# Fitting a helical minibinder to HU

The surface we are looking at belongs to HU, a bacterial nucleoid DNA-binding protein, here from the Terrabacteria group. It consists of a helical stretch that mixes hydrophobic side chains with glutamates, a short strand, and loops bearing lysines and serines.

Here is the target: MVKSFKTKGTNTMEKQIITKKDLIATIAENQNKSKKEVEEIVNAFLEEISSELVADKKINLSSFGIFEISERAARSGINPKTSEIIQIKATKSVKFKVSKSLKDQVNF

And here is our starting binder, 80 residues long: SDYTEAVDSLFIATLYALVAGNVSALESLIDAHDSLIDDIDSSSDDSDEIKALKVTLKAIKKVAKKFKKKYKAKGSGSGS

Folding the sequences together gives this model.
Amino acid sequence: MVKSFKTKGTNTMEKQIITKKDLIATIAENQNKSKKEVEEIVNAFLEEISSELVADKKINLSSFGIFEISERAARSGINPKTSEIIQIKATKSVKFKVSKSLKDQVNF
Amino acid sequence: SDYTEAVDSLFIATLYALVAGNVSALESLIDAHDSLIDDIDSSSDDSDEIKALKVTLKAIKKVAKKFKKKYKAKGSGSGS
């Protein structure tokens, strides 16, 4: 009998983690290039993406998605214990908005 | 929009040219990036999405120029 119910652990297995090194090795093999040549190109793109984000630009990688900085403004708050006004510093984080194309591929 | 497909095509073509070390293709693709940037600049579309496509075009062009120069120096041989 094929069992249809889940066992303890819910069929949850840890997802395989693919590193930058793994991606570079795969690309180098597929393209018959050295890992060093591929690494240099990959690093150049990552450096450009980082540089543009630091400059507060959006990067639209078309069929992949959009990277941008999300900023939470500085604000005042009150310490409820002391009634002192405190300043909460502005914070920045990187936000990724996946493209429709990639969303569709993932949900096929 | 029409610009999204053009940017996608240029991006993919440029990646293939970079991996292949194809200097001639990189020269043509750099020119195509400049042409598309000019087209976008001439349009009335200044949406955030279009602005972000321009950033991508400029970033890809920078990488293409860097590796074109690197590949030319490696295979040049003239004068050195």
């Amino acid at each position: 009998m094929v069992k249809s119910f889940k066992t303890k652990g819910t069929n949850t297995m840890e997802k395989q983690i693919i590193t930058k090194k793994d991606l570079i090795a795969t690309i180098a093999e597929n393209q018959n290039k050295s890992k060093k040549e591929v690494e240099e190109i990959v690093n150049a793109f990552l450096e450009e993406i980082s540089s543009e984000l630091v400059a507060d630009k959006k990067i639209n990688l078309s069929s992949f998605g959009i990277f941008e900085i999300s900023e939470r403004a500085a604000r005042s708050g009150i310490n409820p214990k002391t009634s002192e006004i405190i300043q909460i510093k502005a914070t920045k984080s990187v936000k990724f908005k996946v493209s429709k194309s990639l969303k569709d591929q993932v949900n096929f | 929009s029409d610009y999204t497909e053009a940017v996608d095509s240029l991006f993919i073509a440029t990646l293939y040219a970079l991996v292949a070390g194809n200097v001639s293709a990189l020269e043509s693709l750099i020119d195509a990036h400049d042409s598309l940037i000019d087209d976008i600049d001439s349009s009335s579309d200044d949406s955030d999405e279009i602005k972000a496509l321009k950033v991508t075009l400029k970033a890809i062009k920078k990488v293409a120029k860097k590796f074109k120069k690197k590949y030319k120096a490696k295979g040049s041989g003239s004068g050195s």

Every structure and binding effect here is computed, and none is measured. Each mutant makes one or more swaps in the best design so far, which I'll call the template.

## The binder's first and third helices

We begin with D8Y in helix 1 and F67Y in helix 3. The starting design has no reliable position on HU, so we cannot say what any of its residues touch. Predicted classification: affinity-reducing. The mutant cannot be placed either, and we can't separate the lost charge at position 8 from the added hydroxyl at 67.

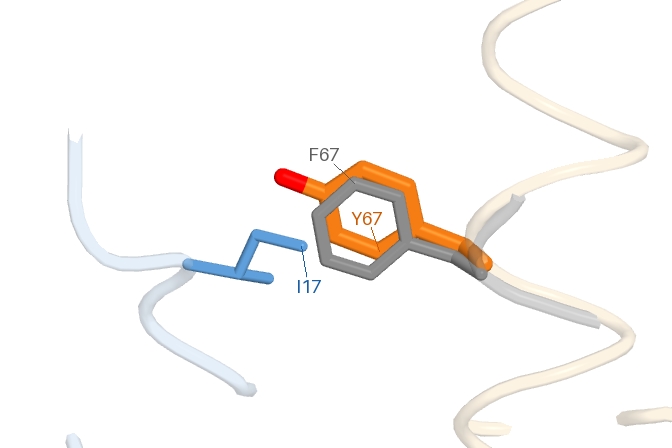
F67Y near target Ile17, with the old binder laid onto the new pose; the old side chain is gray, the new one orange and target residues blue. Dashes in these pictures mark polar contacts in a single prediction; some don't hold up in repeat predictions, and the text doesn't count them.

Next, V19P replaces a helix 1 valine. This variant's affinity is estimated to be lower than the template's. There are no trustworthy contacts to read, but proline lacks the backbone hydrogen that helices use for bonding, so it may disturb the fold.

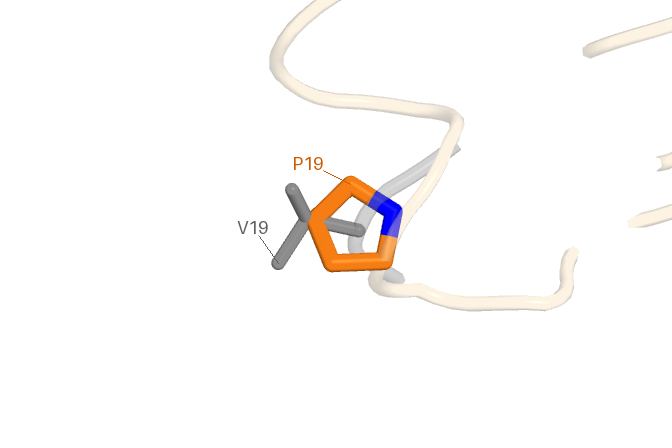
V19P, with the old binder laid onto the new pose and no target residue close enough to draw.

D48E lengthens an acidic side chain in helix 3. Basically, it pushes predicted binding nowhere. The glutamate grazes target Lys58, and keeping the same charge probably leaves little changed.

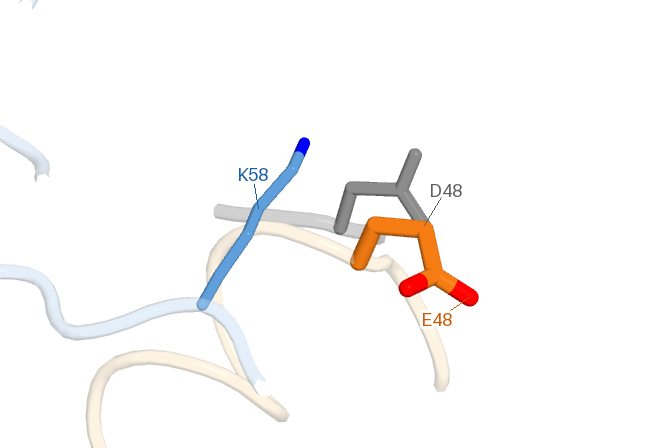
D48E with target Lys58.

Now F67M trades an aromatic ring in helix 3 for a flexible chain. The computed verdict is affinity-reducing. Placement remains uncertain, though both mutants that remove Phe67 have lost ground, hinting that its ring is useful.

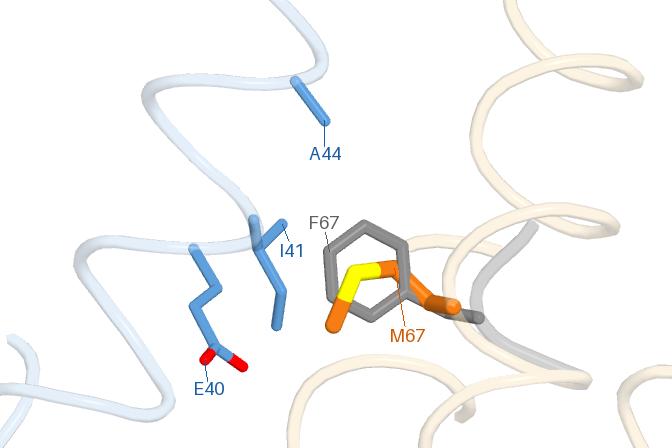
F67M with target Glu40, Ile41 and Ala44.

F11G strips a helix 1 position of its side chain. Estimated affinity falls below the template's. Again we have no dependable pose, but glycine could cost both hydrophobic surface and helix stability.

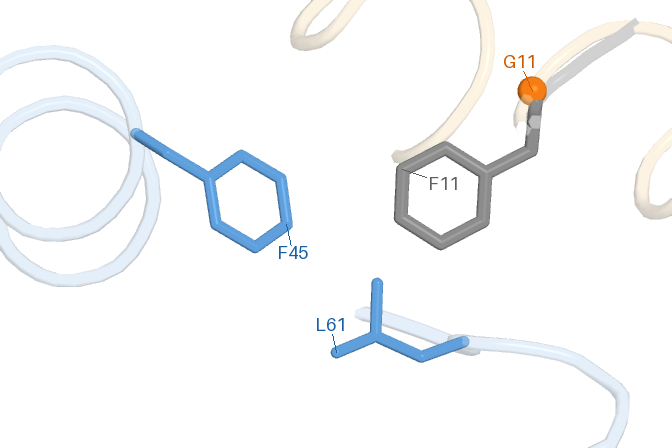
F11G with target Phe45 and Leu61.

E49Q removes a charge from helix 3 while keeping the shape. Essentially, predicted binding stays put. The binder still has no settled position, and this charge seems to matter little. Our template remains the starting design.

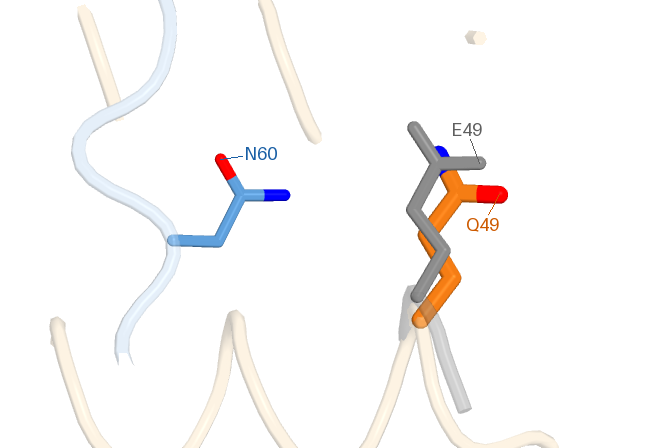
E49Q with target Asn60.

## Facing the target's helical stretch

Take A59I, which enlarges an alanine of unknown contacts in the middle of helix 3. Predicted classification: strongly affinity-enhancing, and this becomes the template. The binder now has a well-defined pose, with its Ile59 nestled against target Phe45, Glu48, Ile49, Glu52 and the target's own Ile59. The branched hydrocarbon probably fills a hydrophobic hollow that alanine is too short to occupy.

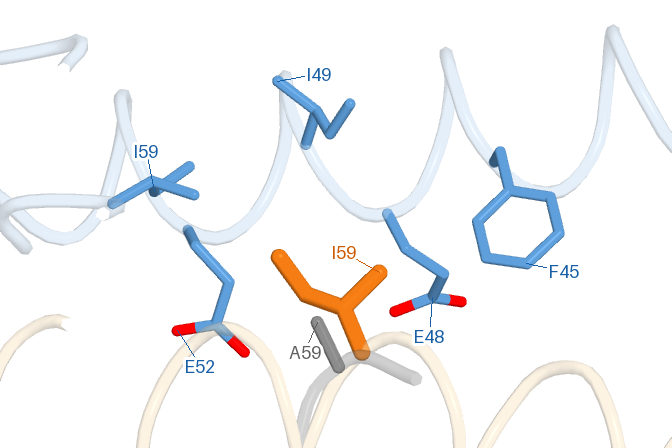
A59I with target Phe45, Glu48, Ile49, Glu52 and Ile59.

I59R puts arginine in place of that isoleucine, among the same hydrophobic and acidic neighbours. Affinity is estimated to be far lower than the template's. The defined pose disappears. Even with glutamates nearby, burying a charge against target Phe45 and Ile49 is probably too costly.

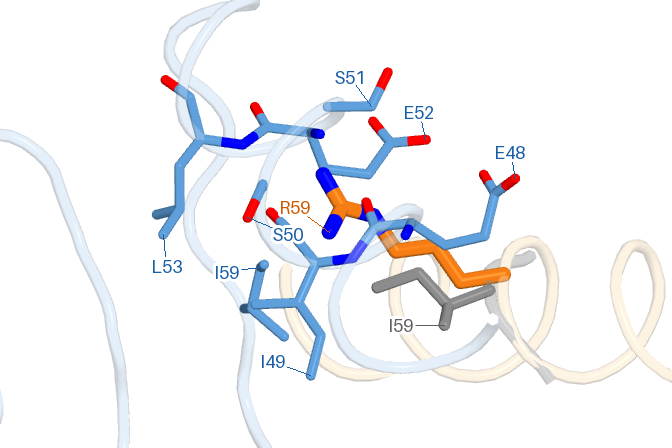
I59R laid onto the earlier pose, with target Glu48, Ile49, Ser50, Ser51, Glu52, Leu53 and Ile59.

Now consider F11R, F67L and S80A together. In the template, Phe11 rests on target Phe45, Phe67 lies against target Glu40, Ile41 and Ala44, and the terminal Ser80 has no lasting partner. Basically, these swaps push predicted binding sharply downward. The mutant has no clear placement. I suspect the lost aromatic packing, though no swap is isolated here.

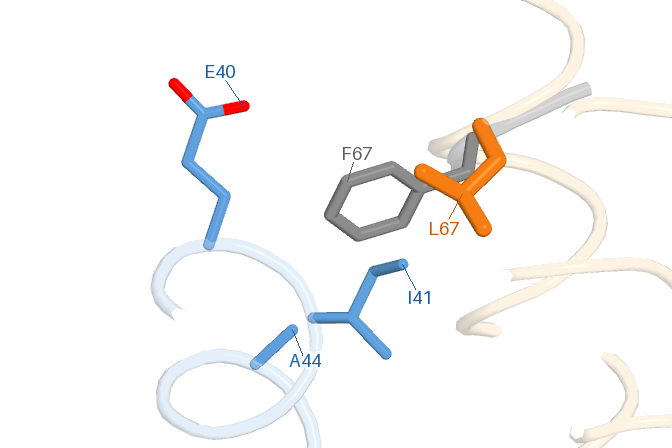
F67L laid onto the earlier pose, with target Glu40, Ile41 and Ala44.

Another mutant combines L18R, V55A and Y71T. The binder's Leu18 meets target Ile41 and Phe45, its Val55 meets target Glu52 and Lys57, and its Tyr71 brushes target Ile41. The computed classification is strongly affinity-reducing. The pose becomes uncertain. Arginine facing a hydrophobic patch is a plausible cause, but trimming the other side chains may contribute.

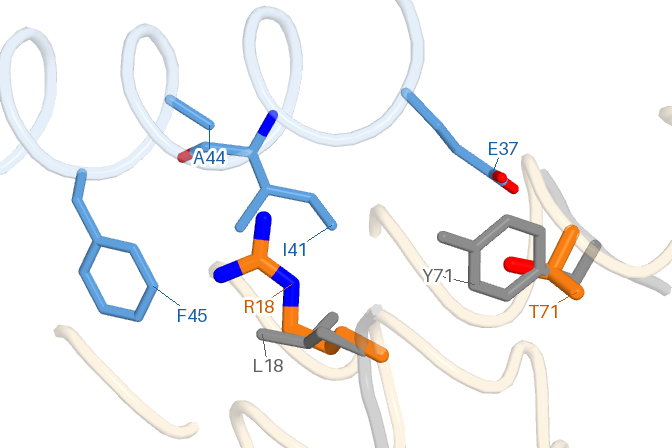
L18R and Y71T laid onto the earlier pose, with target Glu37, Ile41, Ala44 and Phe45.

## Helix 1 and the loops

D8E and V19L lengthen side chains toward opposite ends of helix 1. Asp8 sits against target Ser62, and Val19 against target Gln31 and Lys33. This variant's affinity is estimated to be higher, so both swaps join the template. Glu8 keeps the Ser62 contact and hydrogen-bonds to target Ser63, while Leu19 keeps Gln31 and hydrogen-bonds through its backbone to Lys33. Either swap could be improving the fit.

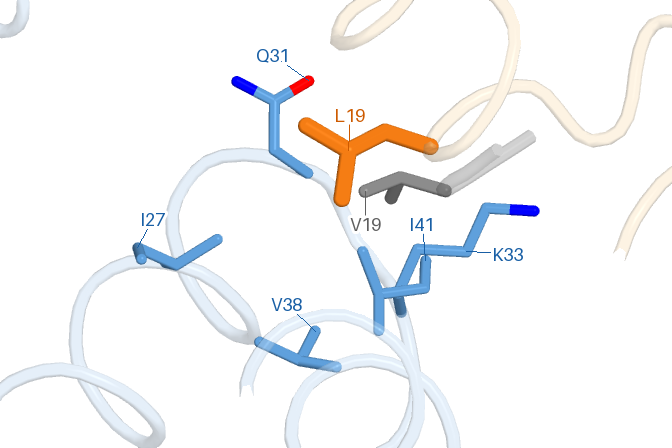
V19L with target Ile27, Gln31, Lys33, Val38 and Ile41.

N22D and S44D add negative charge at binder loop positions that make no persistent contact with HU. In short, predicted binding hardly moves, and we keep the template. Neither aspartate engages the target, presumably because both face solvent.

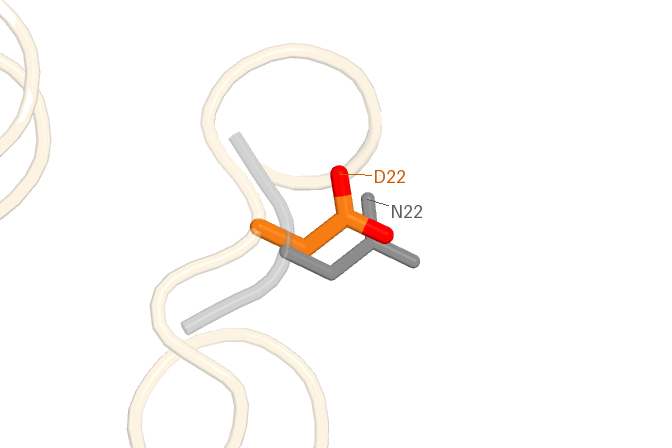
N22D, with no target residue close enough to draw.

Next come D2T, E8D and G21L. The binder's Asp2 has no regular partner, Glu8 engages target Ser62 and Ser63, and loop residue Gly21 skims target Lys33. Predicted classification: affinity-neutral, so none is kept. Thr2 stays free, Asp8 maintains the serine contacts, including the hydrogen bond, and Leu21 only grazes target Lys33 and Glu37. Either acid seems acceptable at position 8, which hints that Leu19 mattered more in the earlier gain.

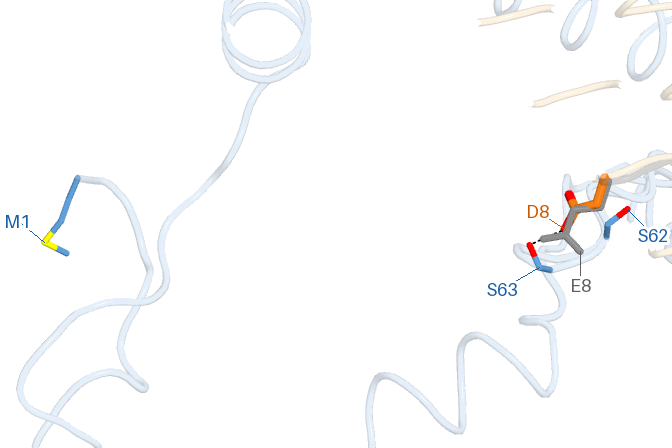
E8D with target Met1, Ser62 and Ser63.

Now pair E8D with I59A, shortening both the acid beside the target's serines and the isoleucine in the hollow. Estimated affinity is far below the template's. Asp8 retains its contacts, but Ala59 scarcely reaches target Glu48 and Ile59.

Elsewhere, binder Asp48 gains a salt bridge to target Lys58, and binder Val55 and Thr56 gain packing against target Ile59 and Asn60, respectively. Given what A59I did alone, the likely lesson is that these extra contacts cannot make up for an emptied hollow.

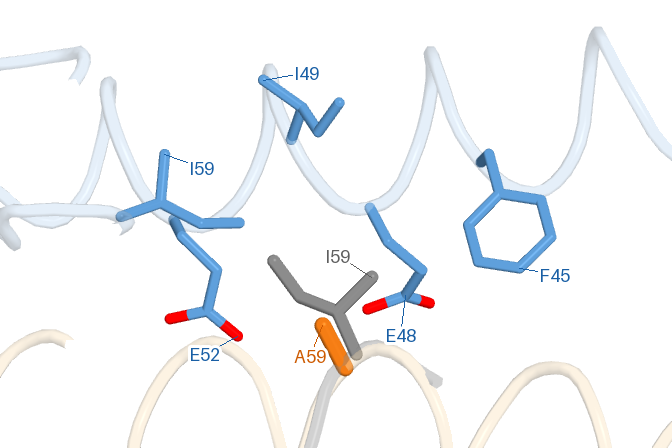
I59A with target Phe45, Glu48, Ile49, Glu52 and Ile59.

## Along the target's strand

V55T replaces a methyl with a hydroxyl where helix 3 leans on target Glu52 and Lys57. Basically, it leaves predicted binding where it is, and valine stays. Thr55 keeps Glu52, loses Lys57 and hydrogen-bonds to the backbone of target Lys58, apparently an even trade at a polar edge.

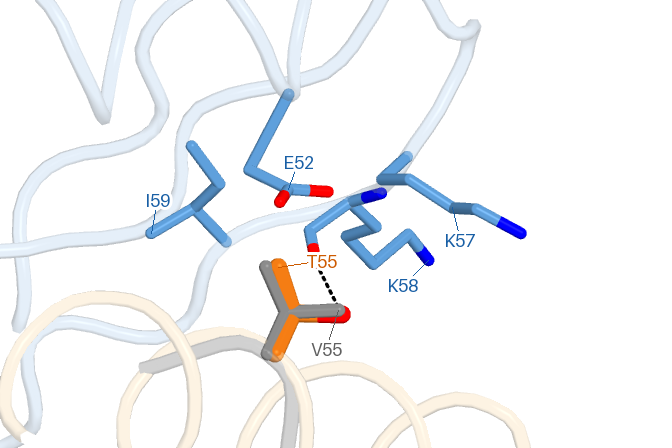
V55T with target Glu52, Lys57, Lys58 and Ile59.

Next door, T56R replaces a threonine that hydrogen-bonds to the backbone of target Asn60 and rests against target Leu61. The prediction classes it as strongly affinity-reducing. No reliable pose survives. Arginine is probably too long to fit against the strand or reproduce threonine's close hydrogen bond.

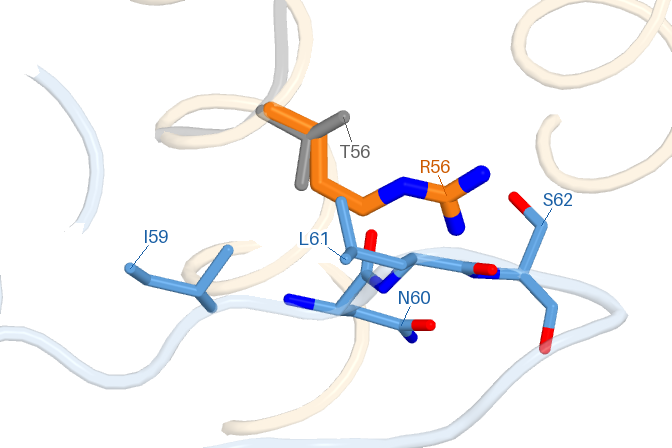
T56R laid onto the earlier pose, with target Ile59, Asn60, Leu61 and Ser62.

## Around target Phe45 and out to the rim

Consider E8Q, L15Y and V63L. The binder's Glu8 meets the target's serines, Leu15 lies on target Phe45, and Val63 on target Ala44 and Phe45. This variant's affinity is estimated to be lower than the template's.

Gln8 keeps the Ser63 hydrogen bond but loses Ser62, Tyr15 leaves Phe45 and just brushes target Ile27, and Leu63 adds target Glu48. Binder Leu18 also loses Phe45, while binder Ile60 gains it and Leu19 reaches Ile27. The bulkier side chains may be shifting the packing unfavorably, though we can't blame any one swap.

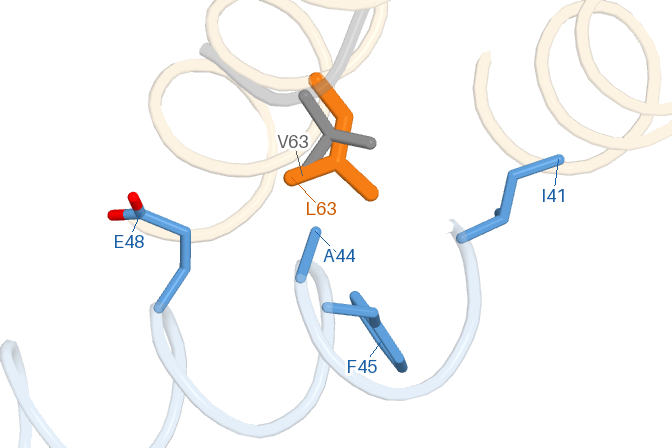
V63L with target Ile41, Ala44, Phe45 and Glu48.

I59Q puts an uncharged amide where isoleucine fills the hollow beside target Phe45 and Ile49. Put simply, it drives predicted binding steeply downward. The binder can no longer be placed with confidence. Alanine is small, arginine charged and glutamine polar, so this position appears to need both bulk and hydrophobicity.

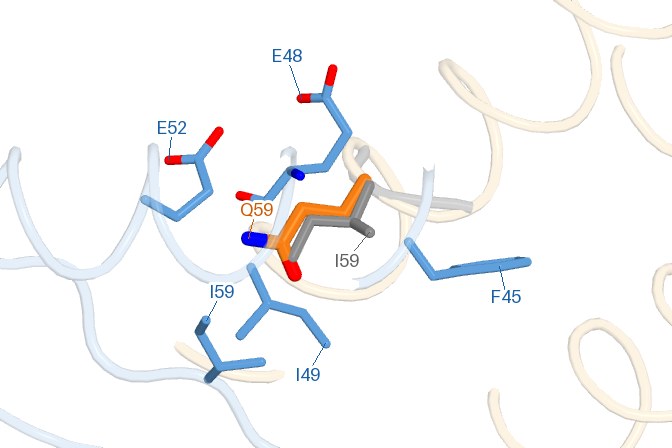
I59Q laid onto the earlier pose, with target Phe45, Glu48, Ile49, Glu52 and Ile59.

Now take G21L, H33M and K51E. The binder's Gly21 skims target Lys33, while its His33 in helix 2 and Lys51 in helix 3 have no consistent contact with HU. Predicted classification: affinity-enhancing, and all three swaps are kept. Leu21 only grazes target Glu37, and Met33 and Glu51 find no steady partner, so the contacts don't explain the gain. G21L also appeared in a neutral mutant, and no single swap can take the credit.

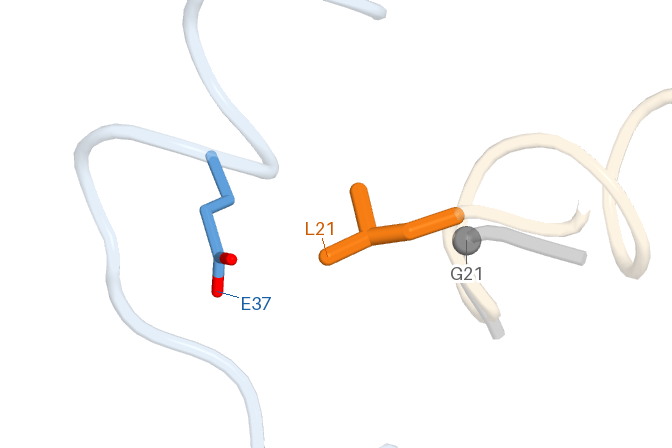
G21L with target Glu37.

## What HU wants from a binder

The best design overall carries D8E, V19L, G21L, H33M, K51E and A59I. It has a confidently modelled interface and is predicted to bind far better than the start.

Here is its sequence: SDYTEAVESLFIATLYALLALNVSALESLIDAMDSLIDDIDSSSDDSDEIEALKVTLKIIKKVAKKFKKKYKAKGSGSGS

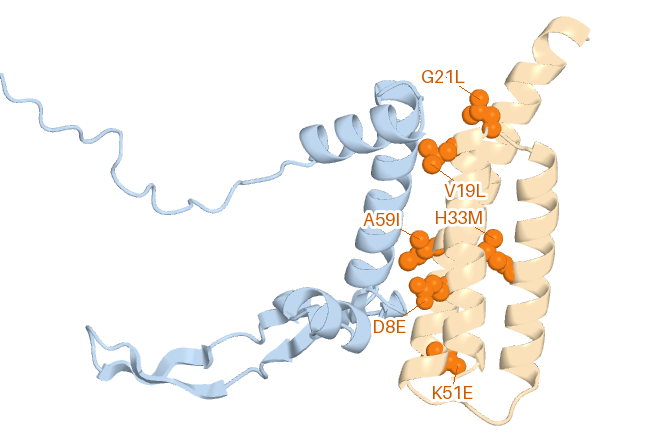
The whole final complex, with the target pale blue, the binder pale orange and side chains that differ from the start as orange spheres.

Above all, the predictions favor a substantial hydrophobic side chain at binder position 59, with isoleucine the best of those tried. Around it they favor a nonpolar face: binder Phe11, Leu15, Leu18 and Val63 gather on target Phe45, while binder Phe67 covers target Glu40, Ile41 and Ala44.

Along the strand, they favor compact residues. Binder Ala52 and Thr56 hydrogen-bond to the backbone of target Asn60, and position 55 accepts valine or threonine. On helix 1, either acid at position 8 can reach target Ser63, and leucine at 19 sits well beside target Gln31. Binder Lys62 and Lys70 form salt bridges with target Glu48 and Glu40, respectively, although no swap tests their worth.

The predictions disfavor small, polar or charged residues at 59, arginine at 56, proline at 19 and removal of the phenylalanines at 11 and 67. More tentatively, they argue against adding charge or bulk around target Phe45. What they favor is filling the hydrophobic hollow and preserving the close fit around it.